Student: A tryptophan on a strand, beside a short helix, marks this site on a ParB N-terminal domain-containing protein from Bacillota. The binder is a 74-residue minibinder.

Target: MRKNKKFTFSVEEARWYGSNHKIEQWVHSFLTTIGNNRGFSDGLKLQKRYWLGPVLCDLNMFGRCCGPEDGLKYYEPLLNFEERVKKMQLSIRDGWEVPPLIVNHNKGKFELNDGNHRYEALRRLDIHMYWVIFWDSDNHLHTLKERIKR

Starting binder: MKFRLNLSDAQYDKLEKRLVKKNPDIKKKLGKRDFFKKVVKAAEKGDEKELRKLLKEAAKQPHKYGPFLDWLLG

Backbone model:
């Protein structure tokens, strides 16, 4: 019997799972452990979802849904948001390659589910291209491939 | 705000019936999270005020409940 595998949750690992058509397994392993987002994981399991990624994407294709700004769906107090983002900025500068962002696609619209603090930290460091895992409840992710090649 | 969930009475009844009809499958697929237990319990009891409240809160949290609402609303 094989020893228990430890996930690293690196971009390299996620890319291996993506290339082997197993990215959904990786996503659930991430969300239920270091991602600490079991609610998102549970909801994803309610029906068949389609997956693409990780793929390198222009972060301007979508924006945050969480934070202190007016108009965002989920309010996070400014001081709490800044503390988390600044810690993440420091970790990225020190060489931590943060896990891919997880984004919903629905008929051409995007919603950033997991990675709102990572998104902001990357943007503040002038990193405009990063790894994204897309999910869609319909089989429409093939429509994104031409938009993503950059 | 355009992203707020505002259900008509007819839409609410349809969603409540969907939750009740799929209850065994929902319990099997969902973990032991308090939120989902509250949603299922409110739907089983016909507690419209509580269920509407829970769904509105879920709509404000796409980072957690986006997939759940996507499934529920079709």
């Amino acid at each position: 019997m094989r020893k228990n595998k430890k996930f690293t949750f690196s971009v390299e690992e996620a890319r291996w799972y993506g290339s082997n058509h197993k990215i959904e397994q990786w996503v659930h392993s991430f969300l239920t452990t270091i991602g600490n987002n079991r609610g998102f994981s549970d909801g994803l399991k309610l029906q068949k979802r389609y997956w693409l990624g990780p793929v390198l994407c222009d972060l301007n294709m979508f924006g945050r849904c969480c934070g202190p700004e007016d108009g965002l769906k989920y309010y996070e107090p400014l001081l709490n948001f800044e503390e988390r983002v600044k810690k993440m900025q420091l970790s990225i500068r020190d060489g931590w390659e943060v896990p891919p962002l997880i984004v919903n696609h629905n008929k051409g619209k995007f919603e950033l589910n997991d990675g709102n603090h990572r998104y902001e930290a990357l943007r503040r460091l002038d990193i405009h291209m990063y790894w994204v895992i897309f999910w869609d409840s319909d089989n429409h992710l093939h429509t994104l491939k031409e938009r993503i090649k950059r | 705000m355009k992203f707020r969930l505002n259900l008509s009475d007819a839409q609410y009844d349809k969603l409540e019936k969907r939750l009740v009809k799929k209850n065994p499958d929902i319990k099997k697929k969902l973990g032991k999270r308090d939120f989902f237990k509250k949603v299922v319990k409110a739907a089983e009891k016909g507690d419209e005020k509580e269920l509407r409240k829970l769904l509105k809160e879920a709509a404000k949290q796409p980072h957690k409940y986006g997939p759940f609402l996507d499934w529920l609303l079709g």

Tutor: That is the target's Trp135, near its Phe40, Gly43 and Leu44. Every structure and outcome here is computed, not measured. Substitutions are in the binder, the residues they touch are the target's, and each mutant is compared with the working design, the best so far.

Student: Take leucine 30 to arginine, proline 67 to tyrosine and phenylalanine 68 to threonine. Leu30 touches Asp42 and Leu46, and Phe68 touches Leu46. Pro67 lies against Phe40, Gly43, Leu44 and Trp135, its backbone hydrogen-bonded to Arg49.

Tutor: This mutant is predicted to bind far worse, with no reliable placement. Tyrosine may crowd that hollow, while the other substitutions strip nonpolar cover from Leu46.

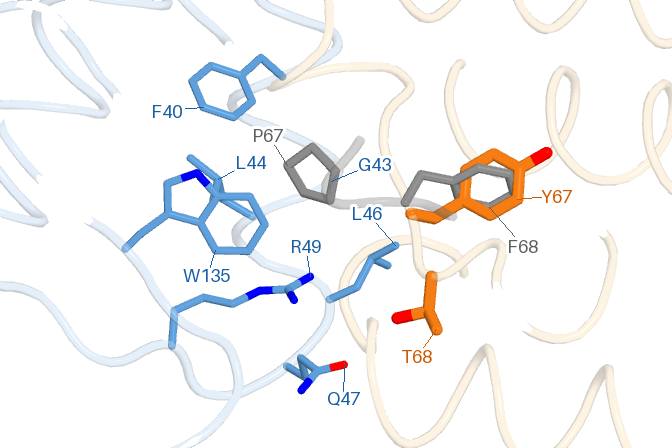
Proline 67 to tyrosine and phenylalanine 68 to threonine, overlaid on the earlier pose near Phe40, Leu46 and Trp135, with old side chains gray, new ones orange and target residues blue. Here and below, any dashes link polar atoms that lie close in one sampled model; some don't hold up in repeat predictions, and the text doesn't count them.

Student: What about glycine 74 to tryptophan, in a loop with no steady target contact?

Tutor: It is predicted to be very damaging, leaving the pose uncertain. The contacts don't explain why.

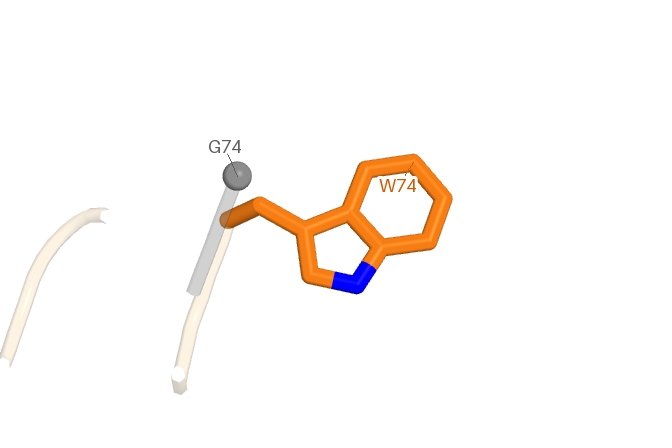
Glycine 74 to tryptophan on the earlier pose, with no target residue close enough to draw.

Student: And glycine 31 to glutamate, histidine 63 to methionine, lysine 64 to arginine and proline 67 to valine? Gly31 has no lasting contact. His63 touches Cys66, Tyr74 and Asn113, its backbone bonding to Asn37. Lys64 shares a backbone hydrogen bond with Phe40, and Pro67 fills the hollow.

Tutor: By the model, binding becomes much less likely, and no dependable pose emerges. Three substitutions fall in the fourth helix, the main contact surface, so disturbing it is a plausible cause.

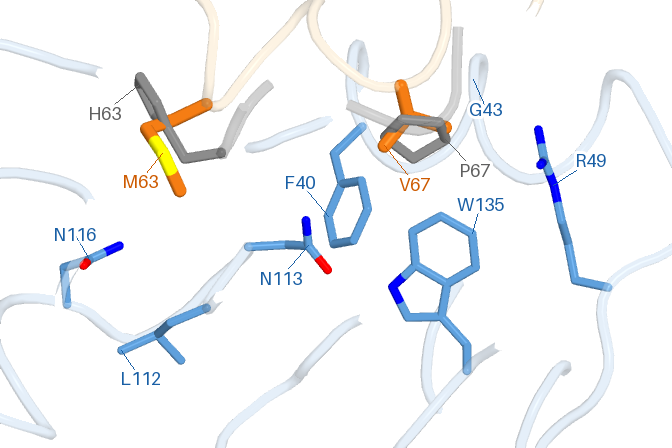
Histidine 63 to methionine and proline 67 to valine, near Phe40, Asn113 and Trp135.

Student: Consider arginine 33 to histidine, lysine 60 to methionine and glycine 74 to tryptophan. Arg33 rests on Arg38 and Gly39, Lys60 grazes Lys73 and Tyr74, and Gly74 has no steady partner.

Tutor: Together they are predicted to strengthen binding, and this becomes the working design. His33 and Met60 keep those contacts, while Trp74 brushes Asp138. Removing positive charges near the target's Arg38 and Lys73 may ease repulsion. Since the tryptophan fares badly alone, its effect seems to depend on context.

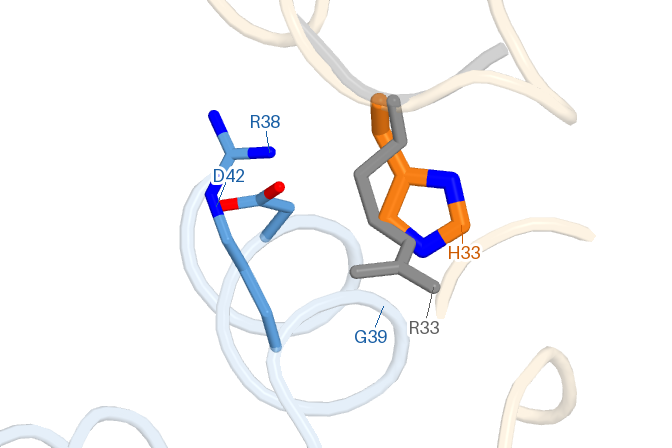
Arginine 33 to histidine, beside Arg38, Gly39 and Asp42.

Student: How about phenylalanine 36 to tyrosine, methionine 60 to serine and proline 67 to tryptophan? Phe36 skims Gly39, Met60 skims Lys73 and Tyr74, and Pro67 occupies the hollow.

Tutor: They are predicted to destabilize the complex severely, and the binder finds no clear position. Bulk at 67 is a suspect again, though it isn't isolated.

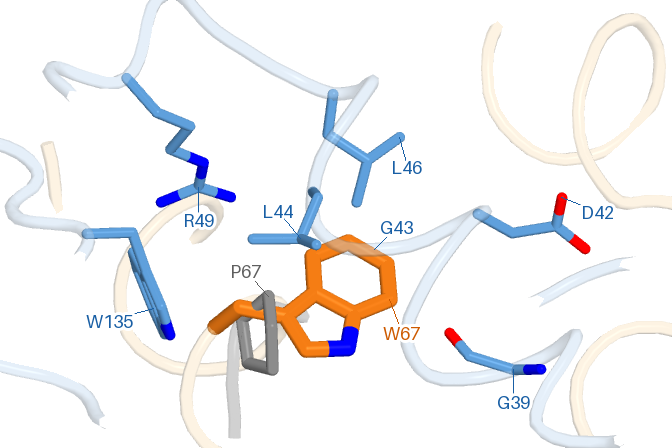
Proline 67 to tryptophan on the earlier pose, near Gly43, Leu44 and Trp135.

Student: What of leucine 73 to alanine? The binder's Leu73 makes no consistent target contact.

Tutor: That is predicted to be advantageous and is carried forward. Ala73 stays off the target too, but the binder's Phe36 now packs against Gly39 and Asp42. Perhaps the smaller side chain lets the helices settle differently.

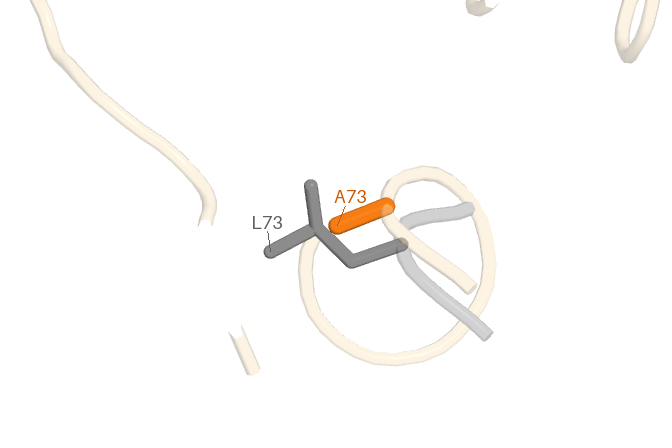
Leucine 73 to alanine, with no target residue near enough to show.

Student: And proline 62 to aspartate? Pro62 nestles against Cys65, Lys73 and Glu111, with a backbone hydrogen bond to Asn113.

Tutor: Predicted binding weakens sharply, with no trustworthy pose. Aspartate would bring negative charge near Glu111 and give up a rigid ring suited to starting a helix.

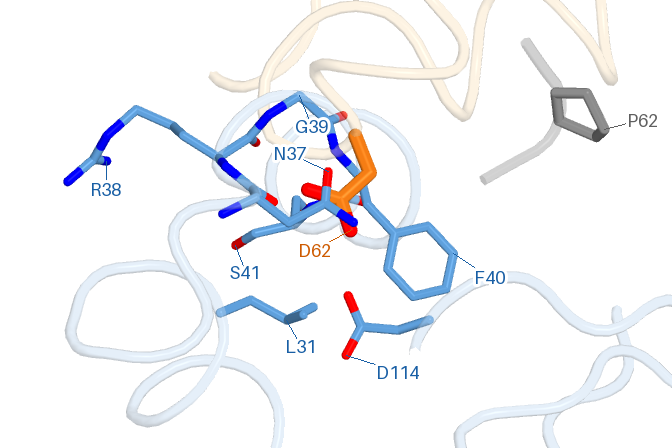
Proline 62 to aspartate on the earlier pose, with Asn37, Phe40 and Asp114 drawn.

Student: Take phenylalanine 36 to valine, glutamine 61 to arginine and proline 67 to lysine. Phe36 meets Gly39 and Asp42, Gln61 leans on Tyr74, and Pro67 sits by Trp135.

Tutor: The model makes this mutant far less likely to bind and cannot place it firmly. Lysine probably suits a nonpolar hollow beside Arg49 poorly, but the other substitutions may contribute.

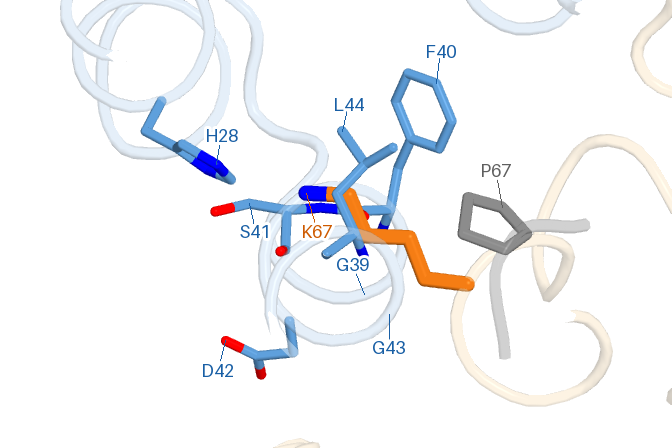
Proline 67 to lysine on the earlier pose, near Phe40, Gly43 and Leu44.

Student: What about leucine 5 to serine, isoleucine 26 to leucine, phenylalanine 36 to tyrosine and proline 67 to alanine? Leu5 and Ile26 lack steady contacts, Phe36 meets Gly39 and Asp42, and Pro67 holds the hollow.

Tutor: This mutant is predicted to bind better and becomes the working design. Ala67 keeps proline's contacts, Leu26 reaches Leu46, Tyr36 hydrogen-bonds to Gly39's backbone, and Ser5 stays clear. The binder's Lys29 and Trp71 gain hydrogen bonds to Leu46's backbone, and Trp74 packs against Gln47, though His33 loosens from Arg38 and His63 from Asn113. Alanine may fit the hollow while favoring the helix, but the credit can't be divided.

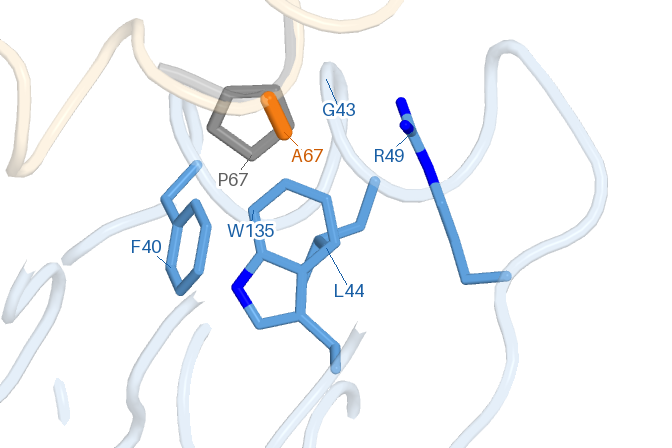
Proline 67 to alanine, among Phe40, Gly43, Leu44, Arg49 and Trp135.

Student: Consider arginine 4 to lysine, histidine 33 to methionine, histidine 63 to alanine and lysine 64 to glutamate. Arg4 bonds to Glu69's backbone and lies along Leu72, Lys73 and Tyr75. His33 grazes Arg38, Gly39 and Asp42. His63 touches Cys66 and Tyr74, and the backbones of 63 and 64 bond to Asn37 and Phe40.

Tutor: The set is predicted to be highly damaging, with no settled pose. Losing arginine's reach and histidine's ring could both matter.

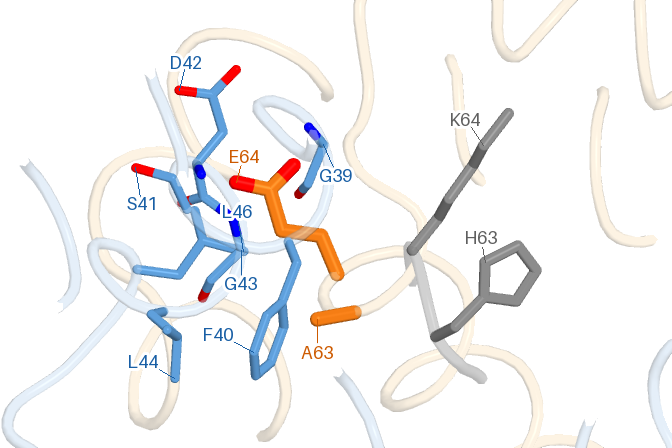
Histidine 63 to alanine and lysine 64 to glutamate on the earlier pose, near Gly39, Phe40 and Asp42.

Student: And arginine 4 to asparagine, methionine 60 to lysine, histidine 63 to tyrosine and tryptophan 74 to aspartate? Arg4 and His63 sit as before, and Met60 grazes Lys73 and Tyr74. Trp74 touches Gln47 and Ser137 and hydrogen-bonds to Asp138.

Tutor: Binding is predicted to be much weaker. Tyr63 keeps histidine's contacts and adds Asn113, Lys60 still grazes its neighbors, and Lys64 gains Gly39. But Asn4 only brushes Lys73, and Asp74 only Gln47, so the loss probably lies at those two edges.

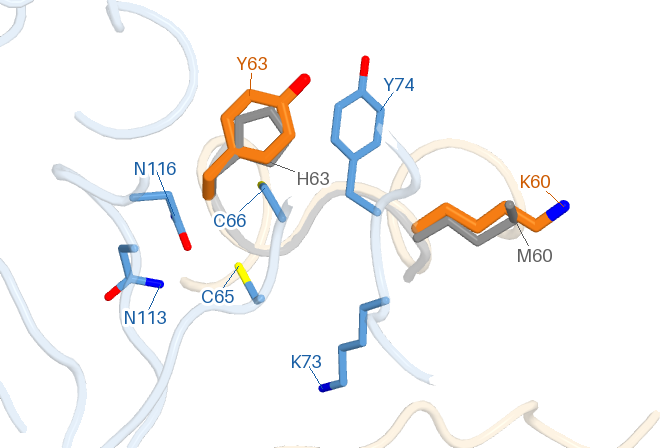
Histidine 63 to tyrosine and methionine 60 to lysine, near Cys66, Lys73, Tyr74 and Asn113.

Student: What of lysine 64 to glutamine, where the backbone bonds to Phe40's backbone?

Tutor: Alone, it is predicted to destabilize the complex greatly, leaving no convincing pose. Glutamine could make the same bond, so that contact doesn't explain it. Lysine's charge may matter, with Asp42 nearby.

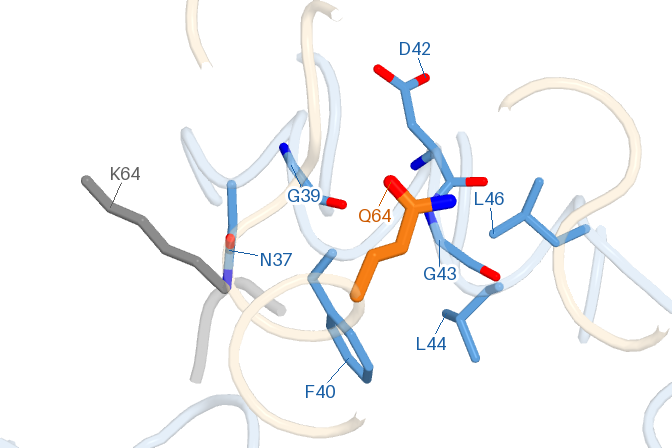
Lysine 64 to glutamine on the earlier pose, near Asn37, Phe40 and Asp42.

Student: Take serine 5 to valine, leucine 30 to glycine and glutamine 61 to alanine. Ser5 is off the target, Leu30 covers Asp42 and Leu46, and Gln61 meets Tyr74.

Tutor: The prediction is far worse binding, without a definite pose. Glycine would remove packing and may loosen the first helix, while alanine offers Tyr74 less surface.

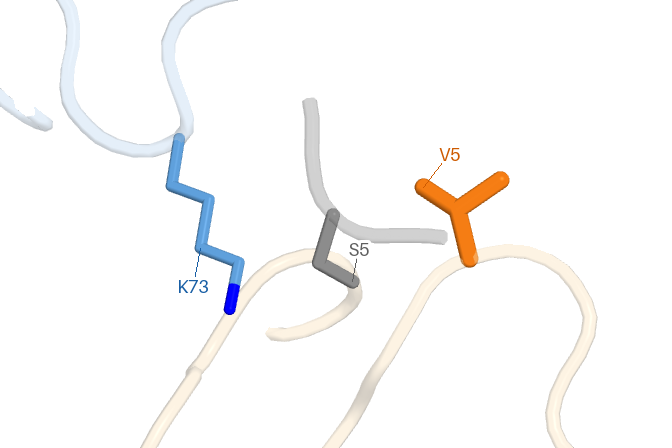
Serine 5 to valine on the earlier pose, near the target's Lys73.

Student: How about methionine 60 to valine, proline 62 to serine, histidine 63 to tryptophan and glycine 66 to valine? Met60 grazes Lys73 and Tyr74, Pro62 meets Cys65, Lys73, Glu111 and Asn113, and His63 meets Asn37, Cys66 and Tyr74. Gly66 skims Glu111, Asn113 and Trp135.

Tutor: Binding is much less likely, by the model. Val60 loses contact, Ser62 shifts to Tyr74, Trp63 keeps only the Asn37 bond, and Val66 meets Phe40. The binder's Phe3 and Arg4 gain contacts, but Gln61, Asp70 and Trp74 lose packing, suggesting a displaced fourth helix.

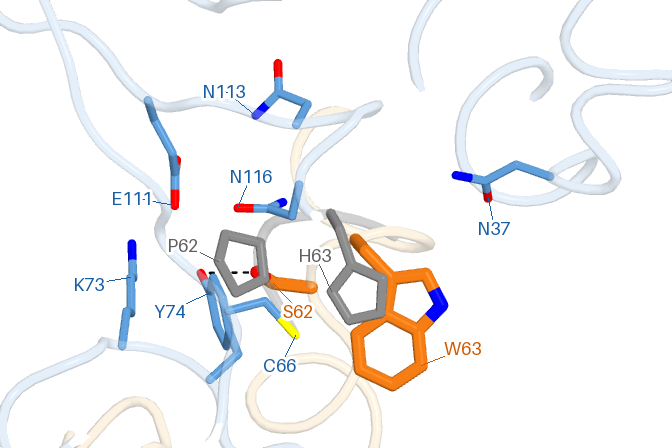
Histidine 63 to tryptophan and proline 62 to serine, near Asn37, Tyr74 and Asn113.

Student: Consider leucine 30 to phenylalanine, alanine 59 to leucine, alanine 67 to methionine and phenylalanine 68 to leucine. Leu30 and Phe68 flank Leu46, Ala59 brushes Lys73, and Ala67 fills the hollow.

Tutor: These are predicted to weaken binding greatly, and the pose is unresolved. All are nonpolar, so shape is the likelier trouble, perhaps methionine's length.

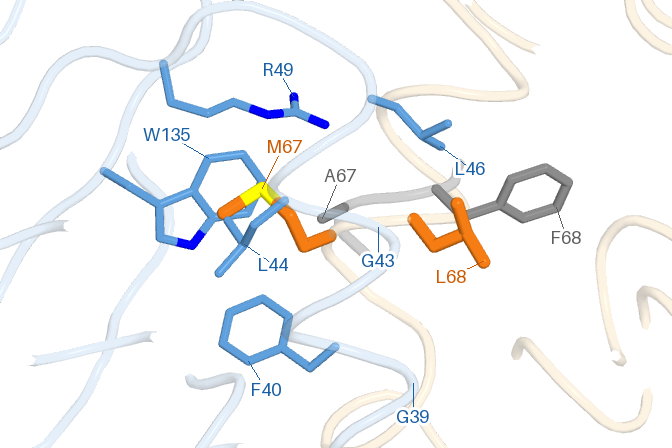
Alanine 67 to methionine and phenylalanine 68 to leucine on the earlier pose, near Phe40, Leu46 and Trp135.

Student: And leucine 30 to asparagine, histidine 33 to leucine, glutamine 61 to leucine and proline 62 to alanine? Leu30 covers Asp42 and Leu46, His33 grazes the same helix, Gln61 meets Tyr74, and Pro62 sits by Cys65 and Glu111.

Tutor: The mutant is predicted to bind far worse, with no secure placement. A polar residue against Leu46 and the missing proline ring are both plausible causes.

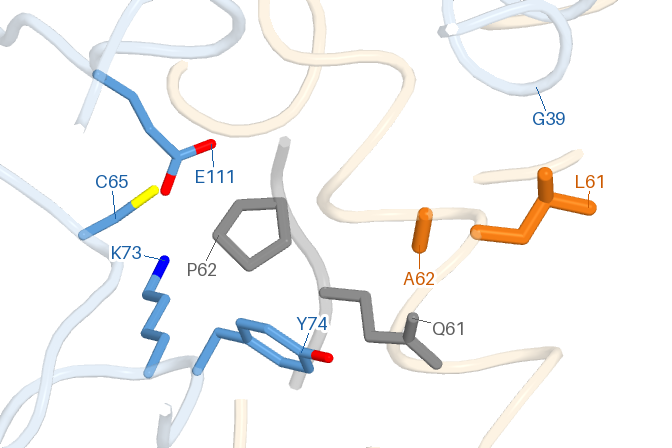
Proline 62 to alanine and glutamine 61 to leucine on the earlier pose, near Cys65, Tyr74 and Glu111.

Student: What about proline 62 to tryptophan, at that spot by Cys65, Lys73, Glu111 and Asn113?

Tutor: It is predicted to weaken binding. Trp62 packs against Lys73 and Glu111 and hydrogen-bonds to Glu111, but Cys65 and the Asn113 bond are lost, and His63 leaves Cys66. Proline's compact ring probably seats this helix better.

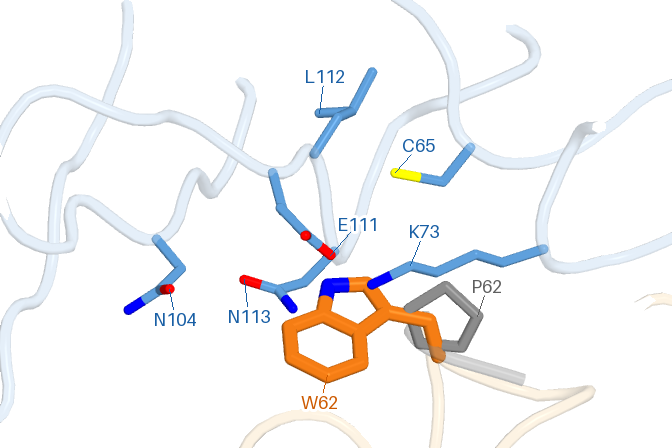
Proline 62 to tryptophan, near Cys65, Lys73, Glu111 and Asn113.

Student: Which design comes out best, and what does this target want?

Tutor: The best carries Ser5, Leu26, His33, Tyr36, Met60, Ala67, Ala73 and Trp74. It is predicted to bind far better than the start, with a confidently modelled interface.

Final binder: MKFRSNLSDAQYDKLEKRLVKKNPDLKKKLGKHDFYKKVVKAAEKGDEKELRKLLKEAAMQPHKYGAFLDWLAW

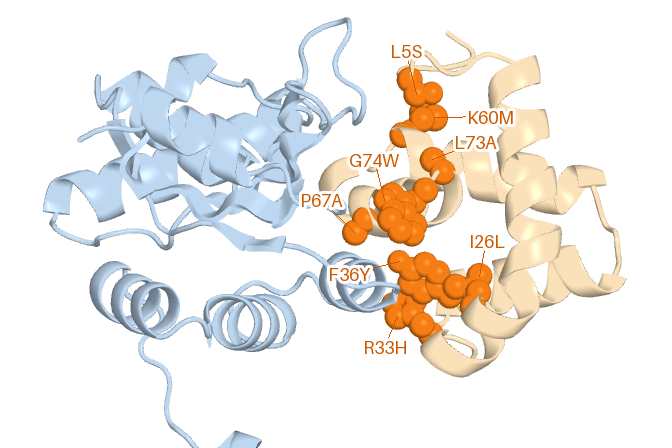
The final complex, with the target pale blue, the binder pale orange and side chains that differ from the start as orange spheres.

Tutor: The predictions favor a closely seated fourth helix, with proline at 62, histidine at 63, lysine at 64, a small residue at 67 against the target's Phe40 and Trp135, and aspartate at 70 in a salt bridge with its Arg49. The target's Leu46 takes nonpolar cover from the binder's Leu26, Leu30, Phe68 and Trp71. At the edges, the binder's Arg4, Tyr36 and, in this context, Trp74 supply hydrogen bonds.

The clearest things to avoid, from single substitutions, are aspartate or tryptophan at 62 and glutamine at 64. Larger or charged residues at 67 and replacements for Leu30 also look unfavorable, though that evidence comes only from combined substitutions.